A binder for a surface that mixes aromatic rings with charged side chains must cover the rings while giving nearby charges a partner or access to water. Such a surface was offered by a bacterial helix-turn-helix domain-containing protein, the target of a 65-residue minibinder. All structures and changes in binding described here were computed, not measured.

Target sequence: MSELRADLARWGLDGRQVRERVYTAATPRERERWHALWLLDRGWTAAQVATALERDAHTVGAWLADFRRAGPASVAFEHTGGPPPPSTGSSGPR

Starting binder: SEEEEEEELFQLALRKYSPKARRRIRRYYRSLKRRAEREPPSDYQPYITDIAFFKFLRRIEEALQ

Structure prediction before any mutation:
Amino acid sequence: MSELRADLARWGLDGRQVRERVYTAATPRERERWHALWLLDRGWTAAQVATALERDAHTVGAWLADFRRAGPASVAFEHTGGPPPPSTGSSGPR
Amino acid sequence: SEEEEEEELFQLALRKYSPKARRRIRRYYRSLKRRAEREPPSDYQPYITDIAFFKFLRRIEEALQ
Repeated sequence: MSELRADLARWGLDGRQVRERVYTAATPRERERWHALWLLDRGWTAAQVATALERDAHTVGAWLADFRRAGPASVAFEHTGGPPPPSTGSSGPR
Repeated sequence: SEEEEEEELFQLALRKYSPKARRRIRRYYRSLKRRAEREPPSDYQPYITDIAFFKFLRRIEEALQ
């Protein structure tokens, strides 16, 4: 609880703002990740969150770890199966 | 108030849906609130309501395809 709260505060977020992001998220994936973070911030365990969101606890733990590593970008930016951010070497000729 | 803040958030969530979908979502949300009112008061109840609501939104989004 306090560790995640401190991480949120480092990014300028409190629990209420996280709940707001759940309601306003652009995609179902972003909504679900913000929802998990909000419940964790409110003191729910990863197992409780996983049960509530119909995910497994490892998935919830990974979302928390991603947020701790990269902050809000981890929620808004999805690593799909596509290539990584632009490879600079391929843009030259055009 | 907190009720007003929750209502504002709910209205923001509805913005991305068609008028038809909004009516279905609003009806379900109101039923969740009525059901919650029949249960013993609990600080936990807002979380249960949100969980159920967002599961419903996911189903609506899938059905709109």

In the starting model, the binder's first helix lay against target R16, R19, E20, Y23 and T24, while its third helix reached from target W38 and W44 to R31. Each step mutated the parent sequence, meaning the best binder up to that point.

The first step changed D to L at position 50, F to Y at position 54 and K to W at position 55. Predicted affinity fell far below that of the parent sequence. On the third helix, D50 had paired with target R19, F54 had rested against target V22, Y23 and R31, and K55 had paired with target E54. The variant could not be placed reliably, so the loss of charge pairing was only a plausible cause.

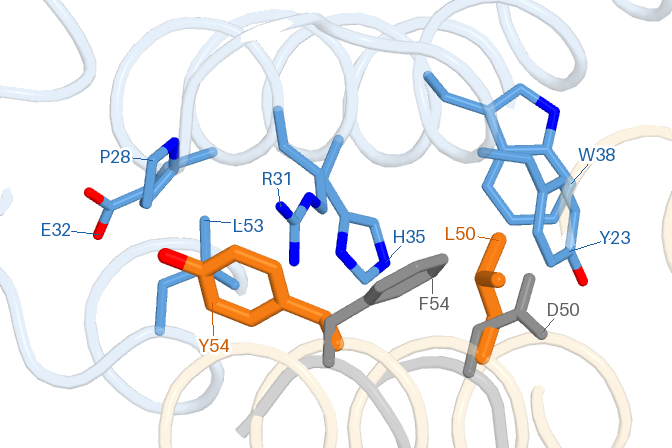
F to Y at position 54 and D to L at position 50 (old side chains gray, new orange), with target Y23, R31 and W38 (blue). Each close-up shows one of several predicted models, with close polar atoms joined by dashes; only those that persist from model to model count as bonds in the text.

The second step changed R to S at position 58. Compared with the parent sequence, this binder showed essentially no change in predicted affinity. Arginine had formed salt bridges with target E32 and E54 but sat near the like charge of target R55. Serine instead touched target P28 and hydrogen-bonded to target R31, while binder D50 lost contact with target Y23 and W38. Gains and losses apparently cancelled, and the mutation was not kept.

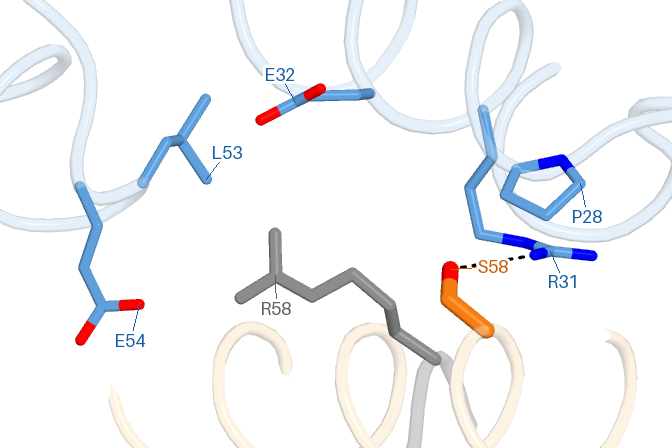
R to S at position 58, with target P28, R31, E32 and E54.

The third step changed K to W at position 16, F to D at position 54 and L to Q at position 57. Engagement with the target was predicted to fade sharply, and no dependable complex emerged. A carboxylate probably suited the largely nonpolar site of binder F54 poorly, but the variant also gave up the lysine that had bonded to the backbone of target A25.

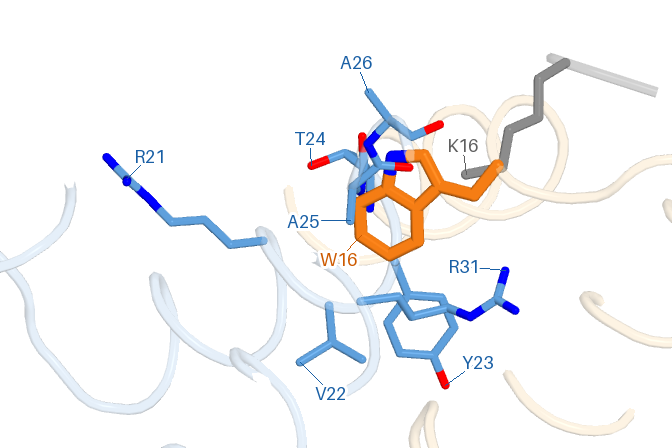
K to W at position 16, laid onto the parent's pose, with target A25, A26 and R31.

The fourth step changed A to S at position 13, D to E at position 50 and R to S at position 58. The expected effect on affinity was beneficial. S13 stayed against target Y23, and S58 again bonded to target R31. E50 preserved the links to target R19 and Y23 and added a hydrogen bond to target W38. Glutamate's extra methylene may have supplied useful reach, although that mutation was not tested alone. All three entered the parent sequence.

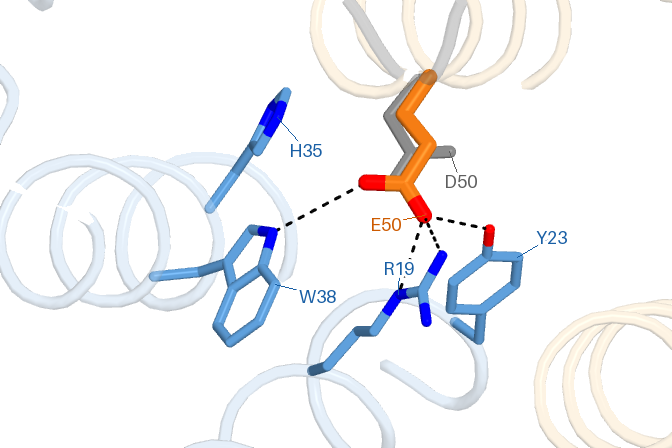
D to E at position 50, with target R19, Y23 and W38.

The fifth step changed E to D at position 61, near the end of the third helix. Computed affinity improved over the parent sequence. Both acids touched target P28 and formed a salt bridge with target R31, so the contacts did not explain the gain. Perhaps the shorter side chain sacrificed less freedom in making the same bridge. D61 was carried forward.

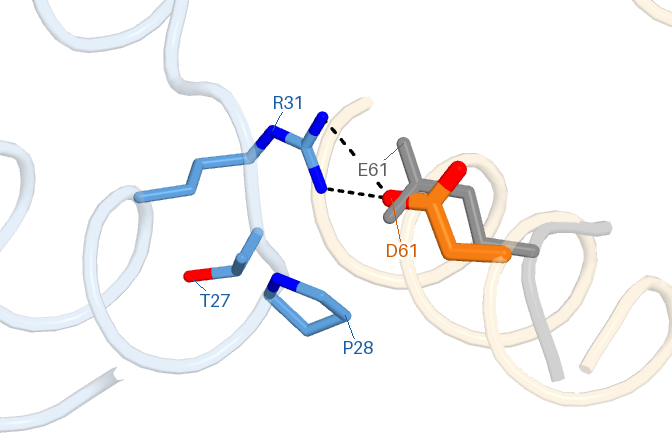
E to D at position 61, with target T27, P28 and R31.

The sixth step changed S to Q at position 58. Relative to the parent sequence, the binder showed a predicted loss of affinity. Serine had fitted against target P28 and bonded to target R31, whereas glutamine only grazed R31. Its amide could form hydrogen bonds in principle, but probably lay too far out to reproduce this one.

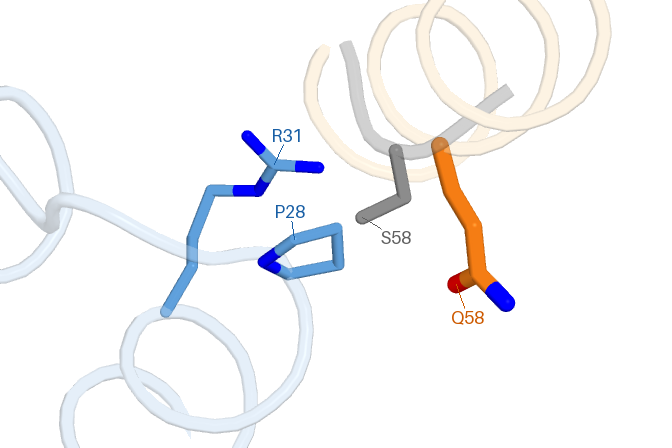
S to Q at position 58, with target P28 and R31.

The seventh step changed L to Y at position 12, S to Q at position 13 and Y to S at position 47. Modelled engagement weakened greatly. Y12 still met target T24, but Q13 scarcely reached target Y23. Binder Y47 had spread across target W38, L39, R42 and W44 and hydrogen-bonded to R42, whereas serine touched only W44. Uncovering this patch was a likely cost, though inseparable from the other mutations.

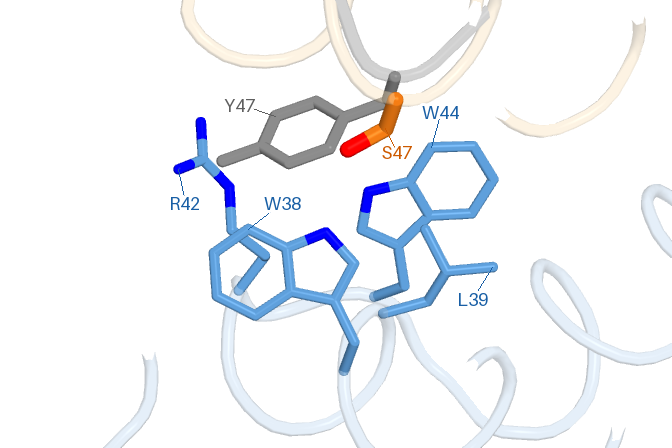
Y to S at position 47, with target W38, L39, R42 and W44.

The eighth step changed E to L at position 6, L to P at position 9 and D to A at position 61. The predicted effect on affinity was severely detrimental, with no trustworthy bound arrangement. L9 had lain against target R19, E20 and Y23, and proline, lacking a backbone amide hydrogen, may have distorted the first helix. Alanine also removed the charge that had paired with target R31.

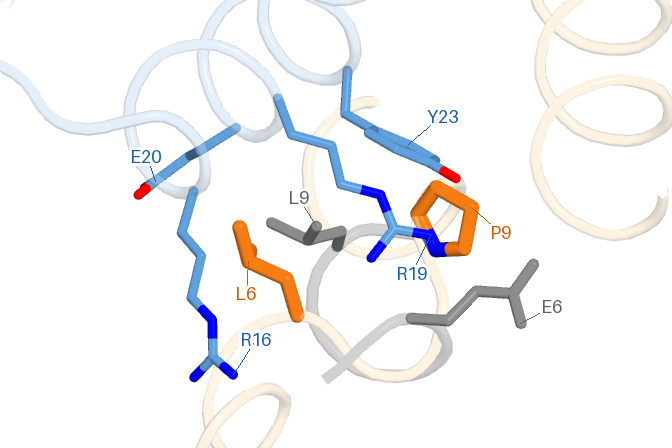
L to P at position 9 and E to L at position 6, laid onto the parent's pose, with target R19, E20 and Y23.

The ninth step changed K to E at position 16, in the loop after the first helix. Predicted affinity diminished greatly. Lysine had donated hydrogen bonds to the backbone of target A25 and A26, despite the nearby positive charge of target R31. Glutamate could not donate such bonds and found no lasting contact, even with R31. The backbone bonds apparently outweighed the repulsion.

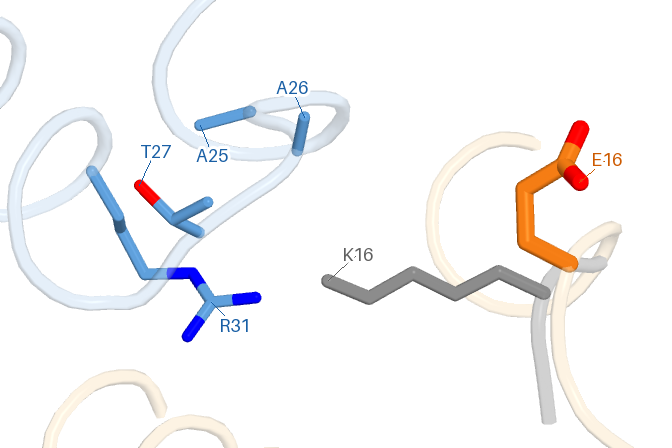
K to E at position 16, with target A25, A26 and R31.

The tenth step changed S to V at position 58. Against the parent sequence, this binder lost predicted affinity. Valine kept the contact with target P28 but had no hydroxyl to offer target R31, suggesting that nonpolar contact alone could not replace serine's hydrogen bond.

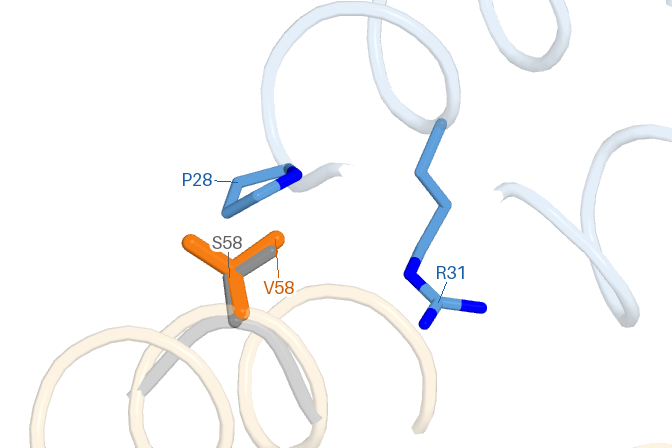
S to V at position 58, with target P28 and R31.

The eleventh step changed E to R at position 50. Engagement with the target was expected to weaken. Arginine leaned on target W38, but lost the hydrogen bonds to target Y23 and W38 and set a positive charge beside target R19. Binder E5 and E6 formed bridges to R19 instead, seemingly without making up the difference.

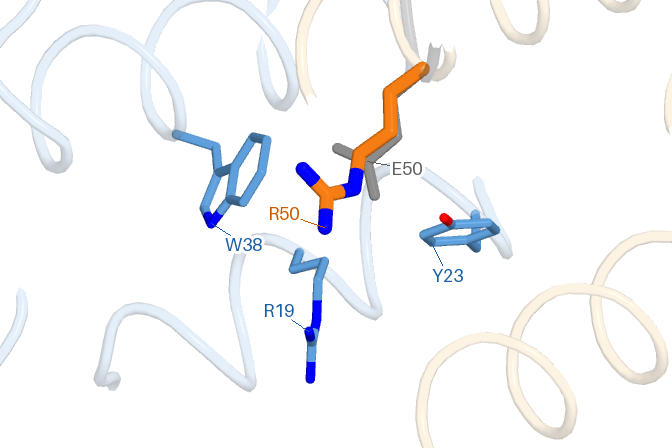
E to R at position 50, with target R19, Y23 and W38.

The twelfth step changed K to R at position 55. No appreciable effect on affinity was expected. Arginine reproduced lysine's hydrogen bond to the backbone of target A52 and its salt bridge with target E54, although binder L12 slipped from target T24. Either base appeared adequate, and the parent sequence kept lysine.

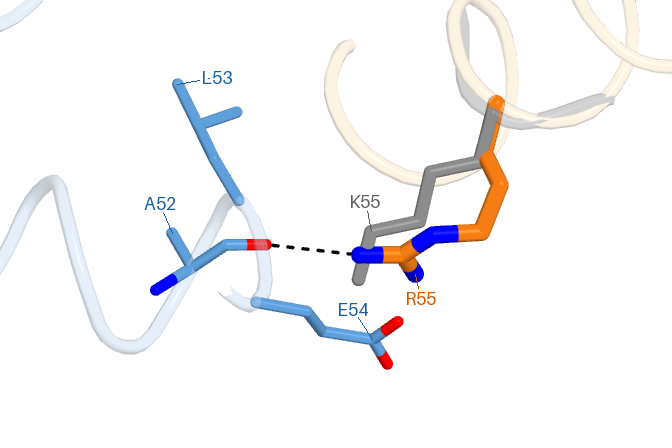
K to R at position 55, with target A52, L53 and E54.

The thirteenth step changed F to Y at position 10, E to K at position 50 and I to G at position 51. Computed affinity dropped below that of the parent sequence. Position 10 remained marginal, while K50 touched target W38 without glutamate's polar bonds. I51 had nestled among target H35, W44 and A52, but glycine merely brushed H35. Either loss could have contributed.

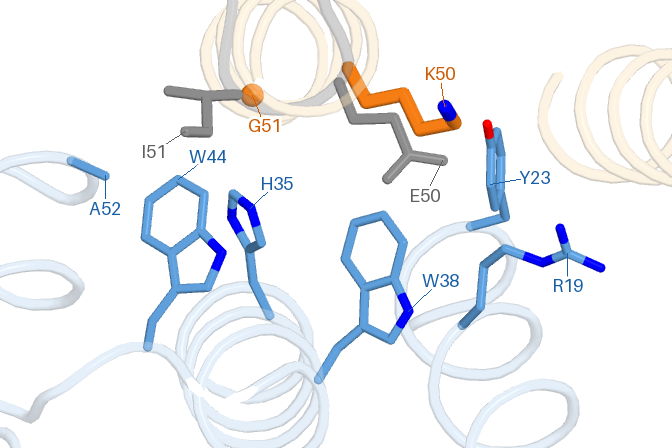
E to K at position 50 and I to G at position 51, with target R19, H35, W38 and W44.

The fourteenth step changed E to K at position 50, S to Y at position 58 and D to Y at position 61. Compared with the parent sequence, the binder showed a large predicted loss of affinity, and its placement was uncertain. Acidic partners of target R19 and R31 had been removed together, and the new rings may have crowded target P28.

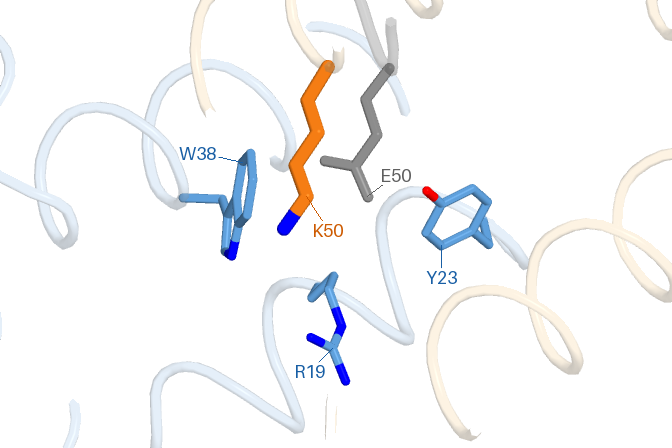
E to K at position 50, with target R19, Y23 and W38.

The fifteenth step changed S to A at position 13, S to G at position 58 and D to E at position 61. Modelled engagement faded steeply. A13 still met target Y23, but G58 lost the hydrogen bond to target R31, and neither G58 nor E61 rested on target P28. Restoring E61 reversed an earlier favorable mutation, and glycine may also have loosened the helix.

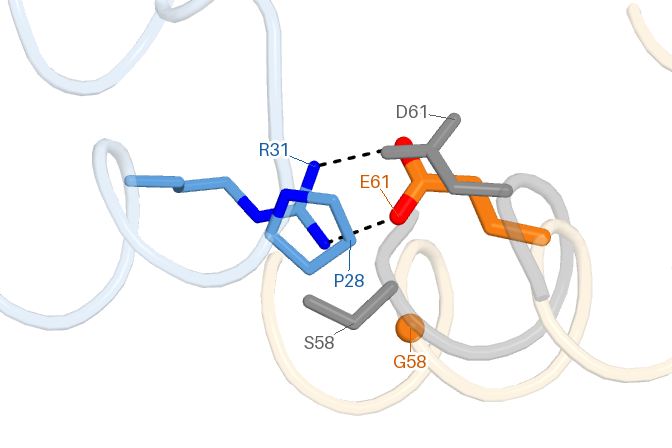
D to E at position 61 and S to G at position 58, with target P28 and R31.

The sixteenth step changed E to D at position 2, E to Q at position 6 and R to E at position 26. The computed effect on affinity was beneficial. Whereas E2 had lacked a steady partner, D2 formed a salt bridge with target R19, as did binder E5. Q6 stayed peripheral, and position 26, on the second helix, remained out of contact. Better pairing around R19 was a reasonable explanation, but no mutation was isolated. All three joined the parent sequence.

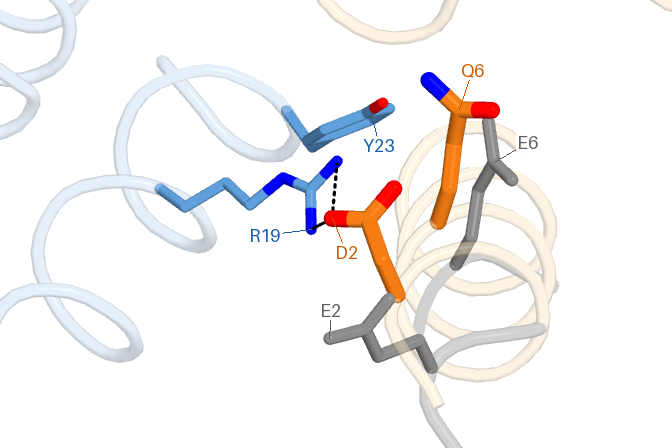
E to Q at position 6 and E to D at position 2, with target R19 and Y23.

The seventeenth step changed Y to G at position 17, Y to H at position 44 and Y to E at position 47. Predicted affinity fell far short of the parent sequence, and no credible complex was found. Binder Y17 and Y44 had only skimmed the target. Replacing the Y47 ring with a charge beside target W38, L39 and W44 was therefore suspect, though effects on folding were also possible.

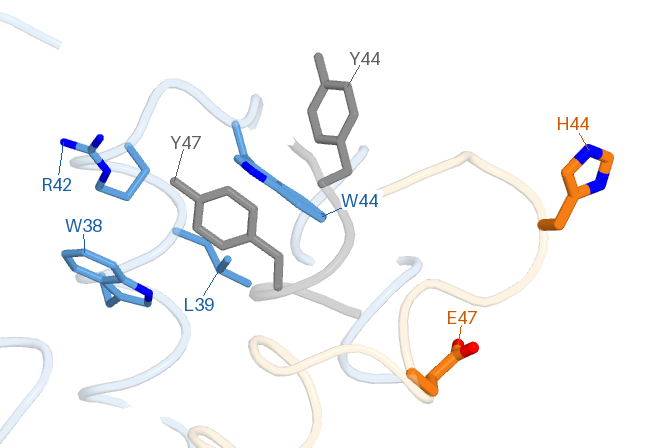
Y to E at position 47 and Y to H at position 44, laid onto the parent's pose, with target W38, R42 and W44.

The eighteenth step changed K to R at position 55 in the updated parent sequence. The binder showed about the same predicted affinity. Both side chains bonded to the backbone of target A52 and paired with target E54, and lysine again stayed.

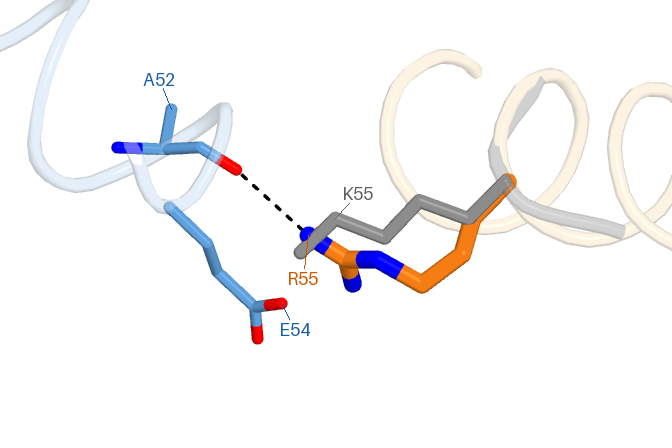
K to R at position 55, with target A52 and E54.

The nineteenth step changed F to Y at position 10, E to Q at position 50 and L to T at position 57. Engagement was predicted to decline sharply. Y10 hardly met the target, and T57 exchanged packing against target R31 for a hydrogen bond. Neutral Q50 still bonded to target Y23 but lost the bridge to target R19 and the hydrogen bond to target W38. This again suggested a need for an acid, although binder K16 also lost its bond to target A26.

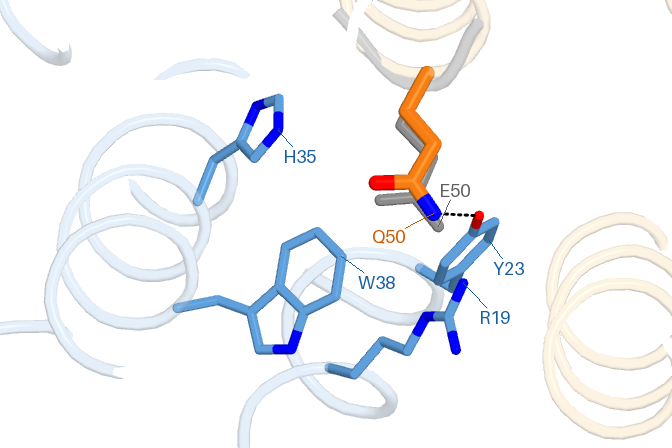
E to Q at position 50, with target R19, Y23 and W38.

The best design was the product of the sixteenth step, predicted to bind far better than the start. It differed by carrying D2, Q6, S13, E26, E50, S58 and D61.

Final binder: SDEEEQEELFQLSLRKYSPKARRRIERYYRSLKRRAEREPPSDYQPYITEIAFFKFLSRIDEALQ

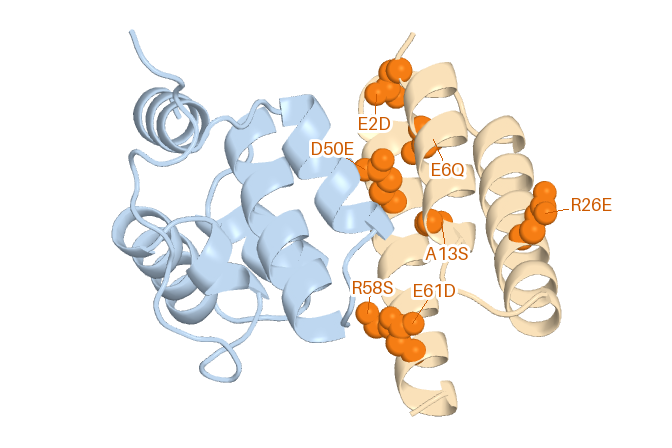
The final complex, with the target pale blue, the binder pale orange and side chains that differ from the start as orange spheres.

The predictions favored a nonpolar center on the binder's third helix: an aromatic Y47 across target W38, L39, R42 and W44, a branched I51 against target H35, W44 and A52, and the rings of F53 and F54 against target Y23, which L9 met from the first helix. Evidence for these positions came from modelled contacts and combined mutations only.

Around that center, they favored acids facing the target's arginines: glutamate at 50 for R19, supported by D2 and E5, and aspartate rather than glutamate at 61 for R31. They also favored lysine at 16 as a donor to the target's loop backbone, and accepted either lysine or arginine at 55 beside target E54. At 58, serine outperformed glutamine and valine, though it only matched arginine in the starting design. The changes to avoid were a positive charge at 50, an acid at 16 and, less certainly, proline or glycine in the contacting helices and small or charged replacements in the nonpolar center.